A helical surface crowded with charged side chains poses a chemical problem: a binder must displace water from those charges and offer suitable partners in return, while fitting the few nonpolar patches between them. The target here is a DUF465 domain-containing protein from Candidatus Lambdaproteobacteria, and the binder is an antibody Fv.

Target sequence: MEAKDRELLKTHRKSNYELDKLAKEHDELEAKISEMEHAKGLSPDDEIRLHKLKKRKLEGRERLEEIFQTLR

Starting design: VH: EVQLQQSGPELVKPGASVKMSCKASGYGAYGAGIHWVKQKPGQGLEWIGFIVLLSGTTKYNEKFKGKATLTSDKSSSTAYMELSSLTSKDSAVYYCARYSTDYSGLDYWGQGTTLTVSS VL: DVLMTQTPLSLPVSLGDQASISCRSSQSLVYSDGNTKLEWYLQKPGQSPKLLIYKVSNRFSGVPDRFSGSGSGTDFTLKISRVEAEDLGVYYCFQSLHLPLTFGGGTKLEIK

A model of the two together, with the target as the first chain:
């Protein structure tokens, strides 16, 4: 994330519901992925779930970039 | 651009306990896994464990179970490590560092907290 | 525990020399997603460690391109193509896959 985009997030997060939601989702996904990547003995279902979480994190970043393009 | 600010140096007697802090700030800090690393004077790095700030979930290196206790305060984005029953072997610099799931690495480190245990 | 063996322990060089540091793990560091969880850190005198390389060969932000990482599975190498004074310090490899996470013993890069 570029420094300009971080300032846009800081400036607009409180007044833009989608930006605030995406920031909160990013923190939650980061926490869960970190826990699962270091868990012992992930089941095949857990590995599928981990993959889905990583995909959601990527999608969230892509949506943030779309919003930043409109604010620039 | 996460920043990790650690608490100041500690000088303590054997048998005491100490609790040190690592405050995380910046985008993505609240979801971070905070890892703790020990470095004795003139020696290498040793991984102690981690805590996830949001959930309080911990994992420990077995060598440090019973010695180190990791806790967090998610409202202040602060991780804590308490070291108990201190001996001179615990004298070291202790680092906290953030784990990034994007890089799969410890991308930001605190400045270190120096612990001196002397009789 | 995964043992991380670095060689050499000390590497005296002249400025402008190429430097090469080896790291070997006692177990494969390849995760189920295909990524290899091997990193390199530099600790300059009096400073905290800093991330140089992640996932074997990827340079972290701001790391000069004279640093390159390579290897696979259990054998890894860090190369510095032209050593500068700012490169001096202790280099650590680190595996972030198997608990407990473990560092190599370190390689001190110093001027002869």
């Amino acid at each position: 994330m570029e420094a300009k985009d971080r300032e846009l997030l800081k400036t607009h997060r409180k007044s833009n519901y989608e930006l605030d939601k995406l920031a909160k989702e990013h923190d939650e996904l980061e926490a869960k992925i970190s826990e699962m990547e270091h868990a012992k003995g992930l089941s095949p279902d857990d590995e599928i779930r981990l993959h889905k979480l990583k995909k959601r994190k990527l999608e969230g970043r892509e949506r943030l970039e779309e919003i930043f393009q409109t604010l620039r | 651009e996460v920043q990790l600010q650690q608490s100041g140096p500690e000088l303590v007697k054997p048998g005491a306990s100490v609790k040190m802090s690592c405050k995380a700030s910046g985008y993505g800090a609240y979801g971070a896994g905070i890892h703790w690393v020990k470095q004795k004077p003139g020696q290498g790095l040793e991984w102690i464990g981690f805590i996830v700030l949001l959930s309080g979930t911990t994992k420990y290196n077995e060598k440090f179970k019973g010695k180190a206790t990791l806790t967090s305060d998610k409202s202040s984005s602060t991780a804590y490590m308490e070291l108990s029953s201190l001996t001179s072997k615990d004298s070291a610099v202790y680092y906290c560092a953030r784990y990034s799931t994007d890089y799969s690495g410890l991308d930001y480190w605190g400045q270190g907290t120096t612990l001196t245990v002397s009789s | 525990d995964v043992l991380m063996t670095q060689t050499p322990l000390s590497l005296p060089v002249s400025l402008g020399d190429q430097a090469s540091i080896s790291c070997r793990s006692s177990q494969s560091l390849v995760y189920s997603d295909g990524n290899t969880k091997l990193e390199w850190y530099l600790q300059k005198p009096g400073q905290s460690p800093k991330l140089l390389i992640y996932k074997v060969s990827n340079r972290f932000s701001g790391v000069p391109d004279r640093f390159s990482g390579s290897g696979s599975g259990t054998d890894f190498t860090l190369k510095i193509s032209r050593v500068e004074a700012e490169d001096l310090g202790v280099y650590y490899c680190f595996q972030s896959l198997h608990l407990p996470l473990t560092f190599g013993g370190g390689t001190k890069l110093e001027i002869k």

The structures are models, and each outcome reflects a predicted interface rather than a measured affinity. Binder residues carry H: or L: for the heavy or light chain and are numbered sequentially along each, while target residues have no prefix. Each trial alters the current lead, initially the starting design, and is compared with it.

## Trial 1: CDR-H3

What does H:p.Asp102Glu do to an aspartate that forms salt bridges with Lys57 and Arg61 but lies near the like charge of Glu30? The rank is essentially unchanged, and the lead stays. The longer glutamate keeps only the Arg61 bridge, and its escape from Glu30 may offset the loss of Lys57.

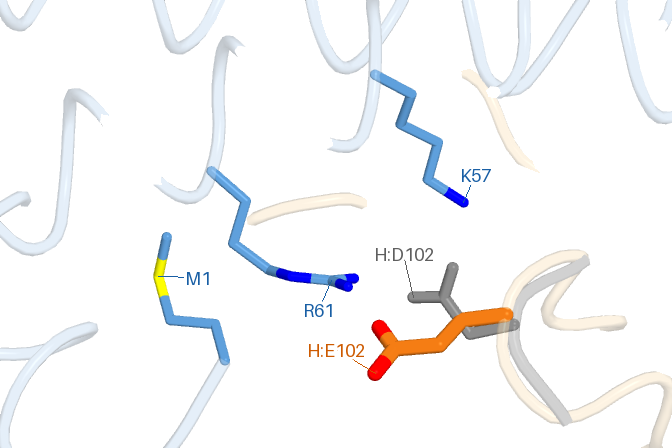
H:p.Asp102Glu near Lys57 and Arg61, with the old side chain gray, the new one orange and target residues blue. In every panel, a dashed line is a polar contact in that particular model; the text goes by what most predictions agree on, which may be fewer bonds.

## Trial 2: CDR-H3 and CDR-L1

How does H:p.Asp102Leu/L:p.Tyr31Glu fare, replacing that same aspartate and a tyrosine resting on Leu50? It ranks lower and is dropped. No reliable binding arrangement emerges. Leucine cannot form salt bridges, and the glutamate adds negative charge near Glu37, so either could be responsible.

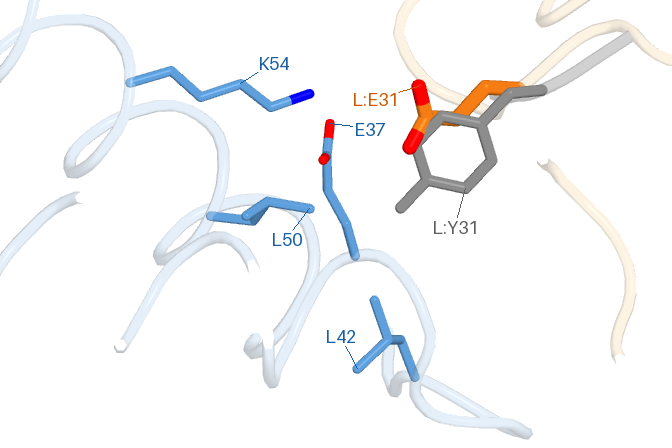
L:p.Tyr31Glu with Glu37, Leu42, Leu50 and Lys54.

## Trial 3: CDR-H3

H:Thr101 hydrogen-bonds to Glu30 and Lys57 and lies against Glu30, Ile33 and Ser34. What follows from H:p.Thr101Asp? The substitution is expected to hurt and is set aside. The complex cannot be modelled with confidence, plausibly because a carboxylate repels Glu30 where the threonine hydroxyl can donate a hydrogen bond.

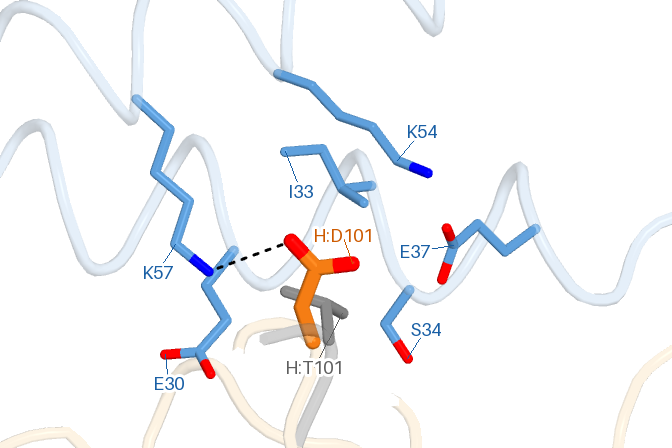
H:p.Thr101Asp among Glu30, Ile33, Ser34 and Lys57.

## Trial 4: CDR-L1

What happens when L:p.Tyr31Val alone replaces the ring on Leu50? The design ranks about level, so the lead stands. Valine makes no consistent contact and L:Asp33 loses its bridge to Lys54, while H:Tyr27 gains Leu64. The tyrosine's contact appears dispensable.

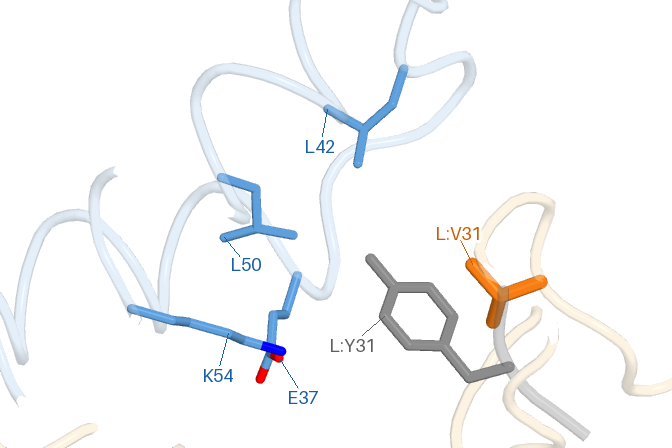
L:p.Tyr31Val with Glu37, Leu42, Leu50 and Lys54.

## Trial 5: CDR-H1 and CDR-L1

H:Tyr30 lies against Asp27, and L:Tyr31 against Leu50. Where does H:p.Tyr30Asn/L:p.Tyr31Arg rank? It ranks higher and becomes the current lead.

Asparagine keeps the Asp27 contact, while arginine bridges to Glu37 and Glu47, despite nearby Lys54. Elsewhere, packing against Leu64, His38 and Ser34 grows, while the L:Asp33 bridge and the H:Thr101 backbone hydrogen bond disappear. Pairing with two acids is a likely benefit, although neither substitution is tested alone.

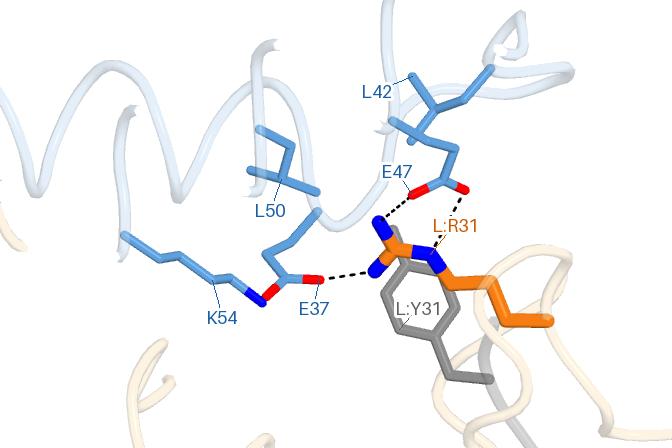
L:p.Tyr31Arg with Glu37, Glu47, Leu50 and Lys54.

## Trial 6: CDR-H1

H:Gly33 only grazes Ser34. What is the effect of adding a side chain with H:p.Gly33Glu? This is expected to hurt, and the lead is retained.

The glutamate hydrogen-bonds to Ser34 and His38, and other contacts form, including a bridge from H:Arg98 to Glu30. However, H:Gly31 loses its backbone hydrogen bond to Ala31, and H:His35 and H:Val52 lose packing. Fitting the new side chain may displace its neighbours.

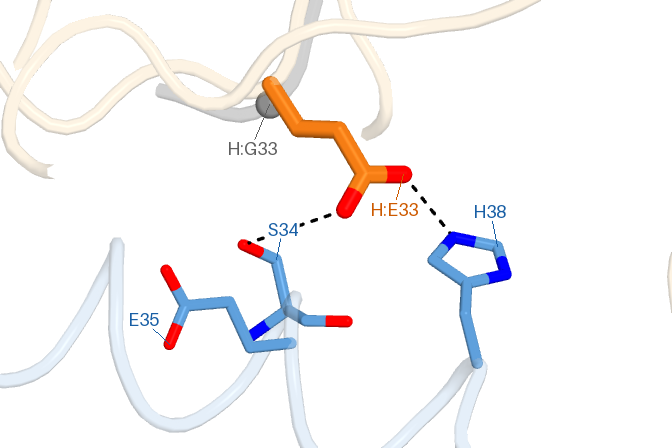
H:p.Gly33Glu beside Ser34, Glu35 and His38.

## Trial 7: CDR-L1 and CDR-L3

In the current lead, L:Ser32 hydrogen-bonds to Glu47 and L:Leu99 just reaches His38. How do the two rings of L:p.Ser32Tyr/L:p.Leu99Phe compare? They rank far lower and are discarded. Tyrosine lies against Leu42 and Glu47 without the hydrogen bond, and phenylalanine meets His38. The lost bond or crowding may matter, but the contacts do not explain so large a drop.

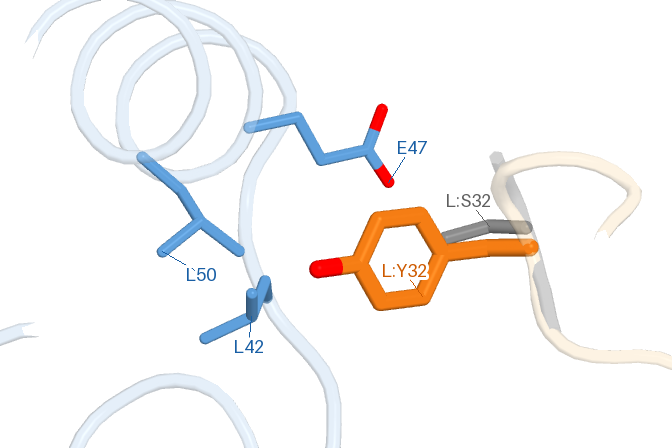
L:p.Ser32Tyr with Leu42, Glu47 and Leu50.

## Trial 8: CDR-H2

What does H:p.Leu54Glu/H:p.Ser55Gly do to a leucine covering Glu28 and Ala31 and a serine hydrogen-bonded to Glu35? The pair is expected to hurt greatly and is not kept. The model finds no dependable placement. An acid beside Glu28 and the loss of the serine hydroxyl are both plausible causes.

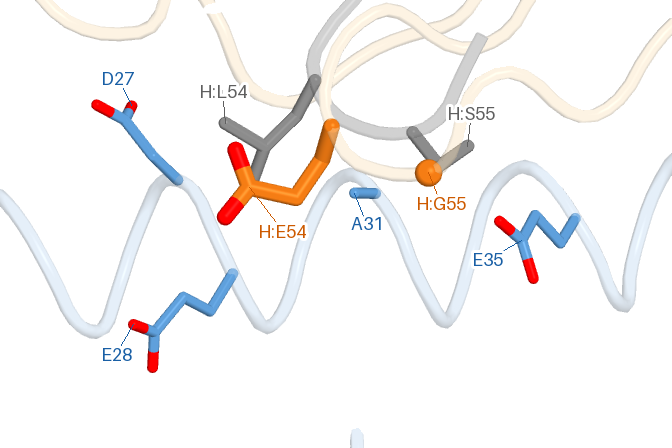
H:p.Leu54Glu/H:p.Ser55Gly with Asp27, Glu28, Ala31 and Glu35.

## Trial 9: CDR-H1 and CDR-H2

H:Asn30 contacts Asp27, near where H:Leu54 meets Glu28 and Ala31. How does H:p.Asn30Thr/H:p.Leu54Lys fare? The design ranks lower, leaving the lead in place. Threonine scarcely reaches Asp27, and lysine covers the same residues as leucine without forming a salt bridge. Its charge may lose water without gaining a partner, though the threonine could also be at fault.

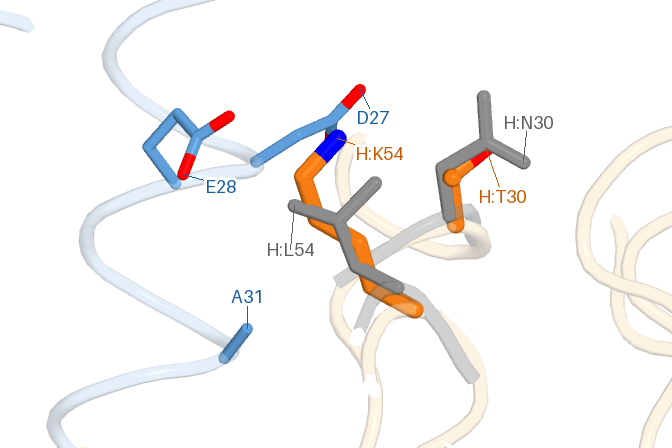
H:p.Asn30Thr/H:p.Leu54Lys with Asp27, Glu28 and Ala31.

## Trial 10: CDR-H1 and CDR-H3

What comes of H:p.Gly33Glu/H:p.Tyr99Leu, which replaces the glycine near Ser34 and a tyrosine lying against His38? It ranks far lower and is dropped. No trustworthy complex is predicted. Since the glutamate alone costs less in this same lead, losing the ring probably adds to the penalty.

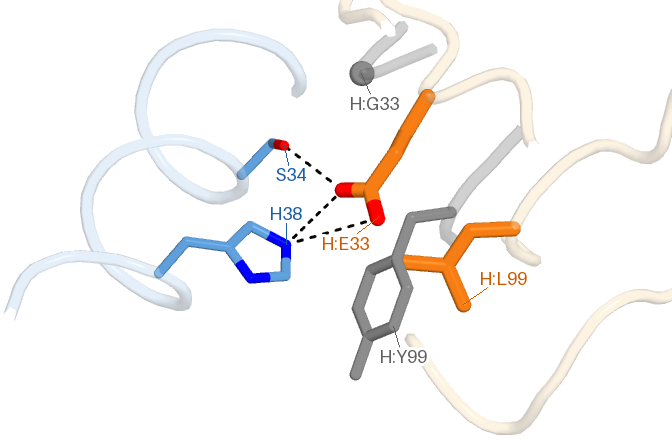
H:p.Gly33Glu/H:p.Tyr99Leu with Ser34 and His38.

## Trial 11: CDR-H1 and CDR-L1

H:Tyr27 nestles among Met1, Leu9, Ala23, His26 and Leu64, while L:Arg31 pairs with Glu37 and Glu47. What does H:p.Tyr27Arg/L:p.Arg31Lys bring? It is expected to hurt, so the lead holds.

H:Arg27 finds no stable contact in that largely nonpolar patch, and L:Lys31 only brushes the two acids. L:Lys37 also loses its bridge to Glu37, which hydrogen-bonds to H:Tyr99 instead. Both substitutions give up contacts, so their costs cannot be separated.

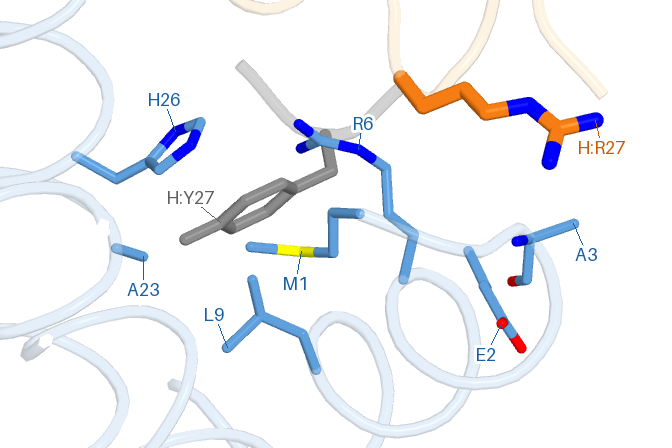
H:p.Tyr27Arg with Met1, Leu9, Ala23 and His26.

## Trial 12: CDR-H2 and CDR-H3

How does H:p.Ser55Arg/H:p.Tyr99Thr compare with the serine bonded to Glu35 and the ring against His38? It ranks lower and is left behind. Arginine bridges to Glu35 and touches Ala31, but threonine hardly reaches His38, and H:Leu54 takes over the Asp27 contact from H:Asn30. The missing ring may outweigh the new bridge.

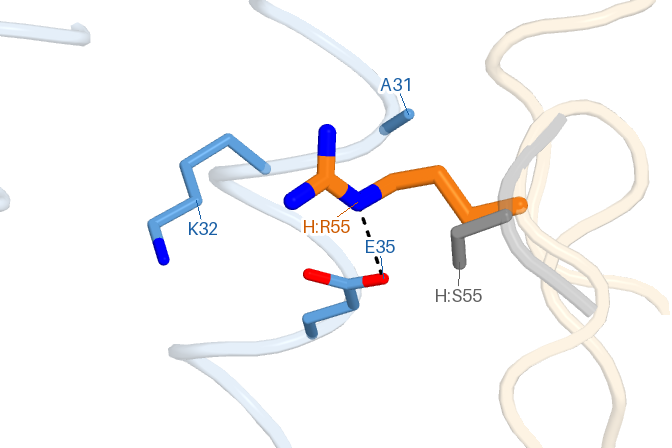
H:p.Ser55Arg with Ala31, Lys32 and Glu35.

## Trial 13: CDR-L3

In the current lead, L:Ser96 makes only glancing contact with His38. What is the effect of L:p.Ser96Asn? The substitution is expected to help and is carried forward.

The longer amide hydrogen-bonds to His38. H:Tyr99 gains packing on Ser34 and a hydrogen bond to Glu37, while H:Val52 leaves Ser34 and both L:Arg31 and L:Lys37 lose their bridges to Glu37. A well-placed neutral partner for the histidine appears to be worth that exchange.

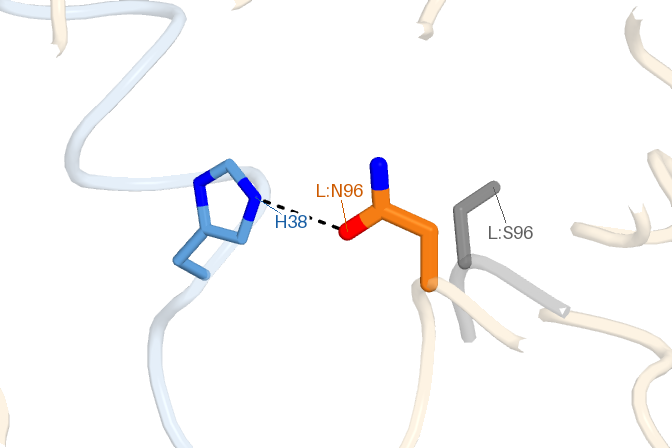
L:p.Ser96Asn beside His38.

## Trial 14: CDR-H1 and CDR-H2

H:Gly33 still skims Ser34, and H:Phe50 rests on His38. Where does H:p.Gly33Glu/H:p.Phe50Leu rank? Higher, making it the current lead.

The glutamate lies against Ser34 and hydrogen-bonds to His38, which leucine still contacts. L:Leu101 joins His38 as H:His35 leaves it, and L:Arg31 regains Glu37 and touches Leu42. Unlike in trial 6, the H:Gly31 backbone bond survives. The smaller leucine may make room for glutamate, but L:Asn96 is now present too, and the leucine is never tested alone.

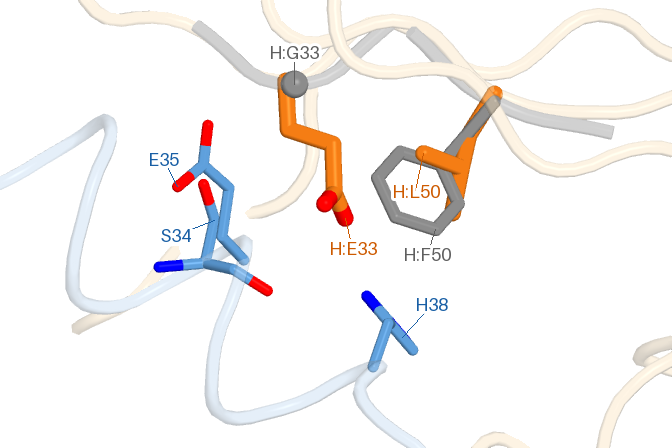
H:p.Gly33Glu/H:p.Phe50Leu with Ser34, Glu35 and His38.

## Trial 15: CDR-H3 and CDR-L1

H:Tyr99 lies along Ser34, Glu37 and His38 and hydrogen-bonds to Glu37, while L:Asp33 sits near the like charge of Glu47. What does H:p.Tyr99Phe/L:p.Asp33Gly change? The rank barely moves, and the lead stays.

Phenylalanine keeps the packing without the hydrogen bond, and glycine removes the repulsion. L:Lys37 regains Glu37, while L:Ser32 loses its bond to Glu47. The ring seems to matter more than its hydroxyl, although gains and losses may cancel.

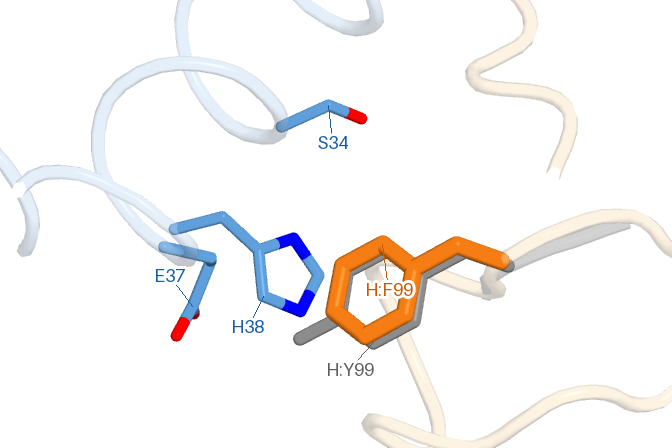
H:p.Tyr99Phe with Ser34, Glu37 and His38.

## What the predictions favor

The best design is that of trial 14, carrying H:p.Tyr30Asn/H:p.Gly33Glu/H:p.Phe50Leu/L:p.Tyr31Arg/L:p.Ser96Asn. It ranks far higher than the start, and its predicted interface is moderately confident.

Final design: VH: EVQLQQSGPELVKPGASVKMSCKASGYGANGAEIHWVKQKPGQGLEWIGLIVLLSGTTKYNEKFKGKATLTSDKSSSTAYMELSSLTSKDSAVYYCARYSTDYSGLDYWGQGTTLTVSS VL: DVLMTQTPLSLPVSLGDQASISCRSSQSLVRSDGNTKLEWYLQKPGQSPKLLIYKVSNRFSGVPDRFSGSGSGTDFTLKISRVEAEDLGVYYCFQNLHLPLTFGGGTKLEIK

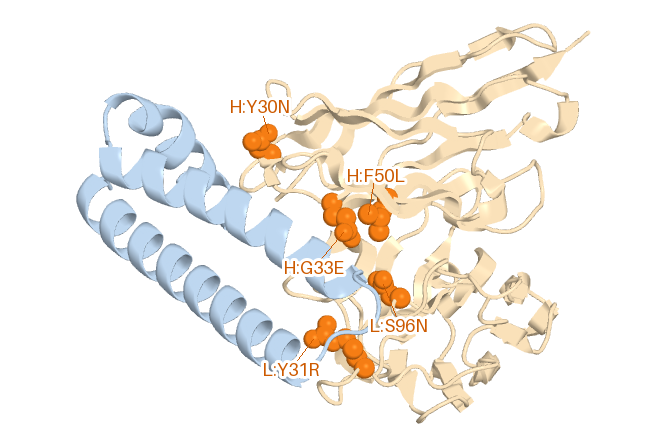
The whole final complex, with the target pale blue, the binder pale orange and side chains that differ from the start as orange spheres.

Around His38, the predictions favor hydrogen-bonding partners, L:Asn96 and H:Glu33, the latter only as tested alongside H:Leu50. An aromatic ring at H:99 and leucines at H:50 and L:101 supply the packing. Further along the helix, H:Tyr27 fills the patch around Leu9 and His26, and H:Val52 and H:Leu54 cover Ala31.

Charged target residues appear to need precisely placed partners: an acid at H:102 for Arg61, arginine at L:31 for Glu37 and Glu47, and small neutral hydroxyls at H:101 for Glu30, H:55 and H:57 for Glu35, and L:32 for Glu47.

The predictions argue against an acid at H:101 and against glutamate at H:33 without accompanying changes. With less certainty, because these substitutions come in pairs, they also disfavor charge at H:27 or H:54, removing the acid at H:102 or the ring at H:99, and adding rings at L:32 and L:99.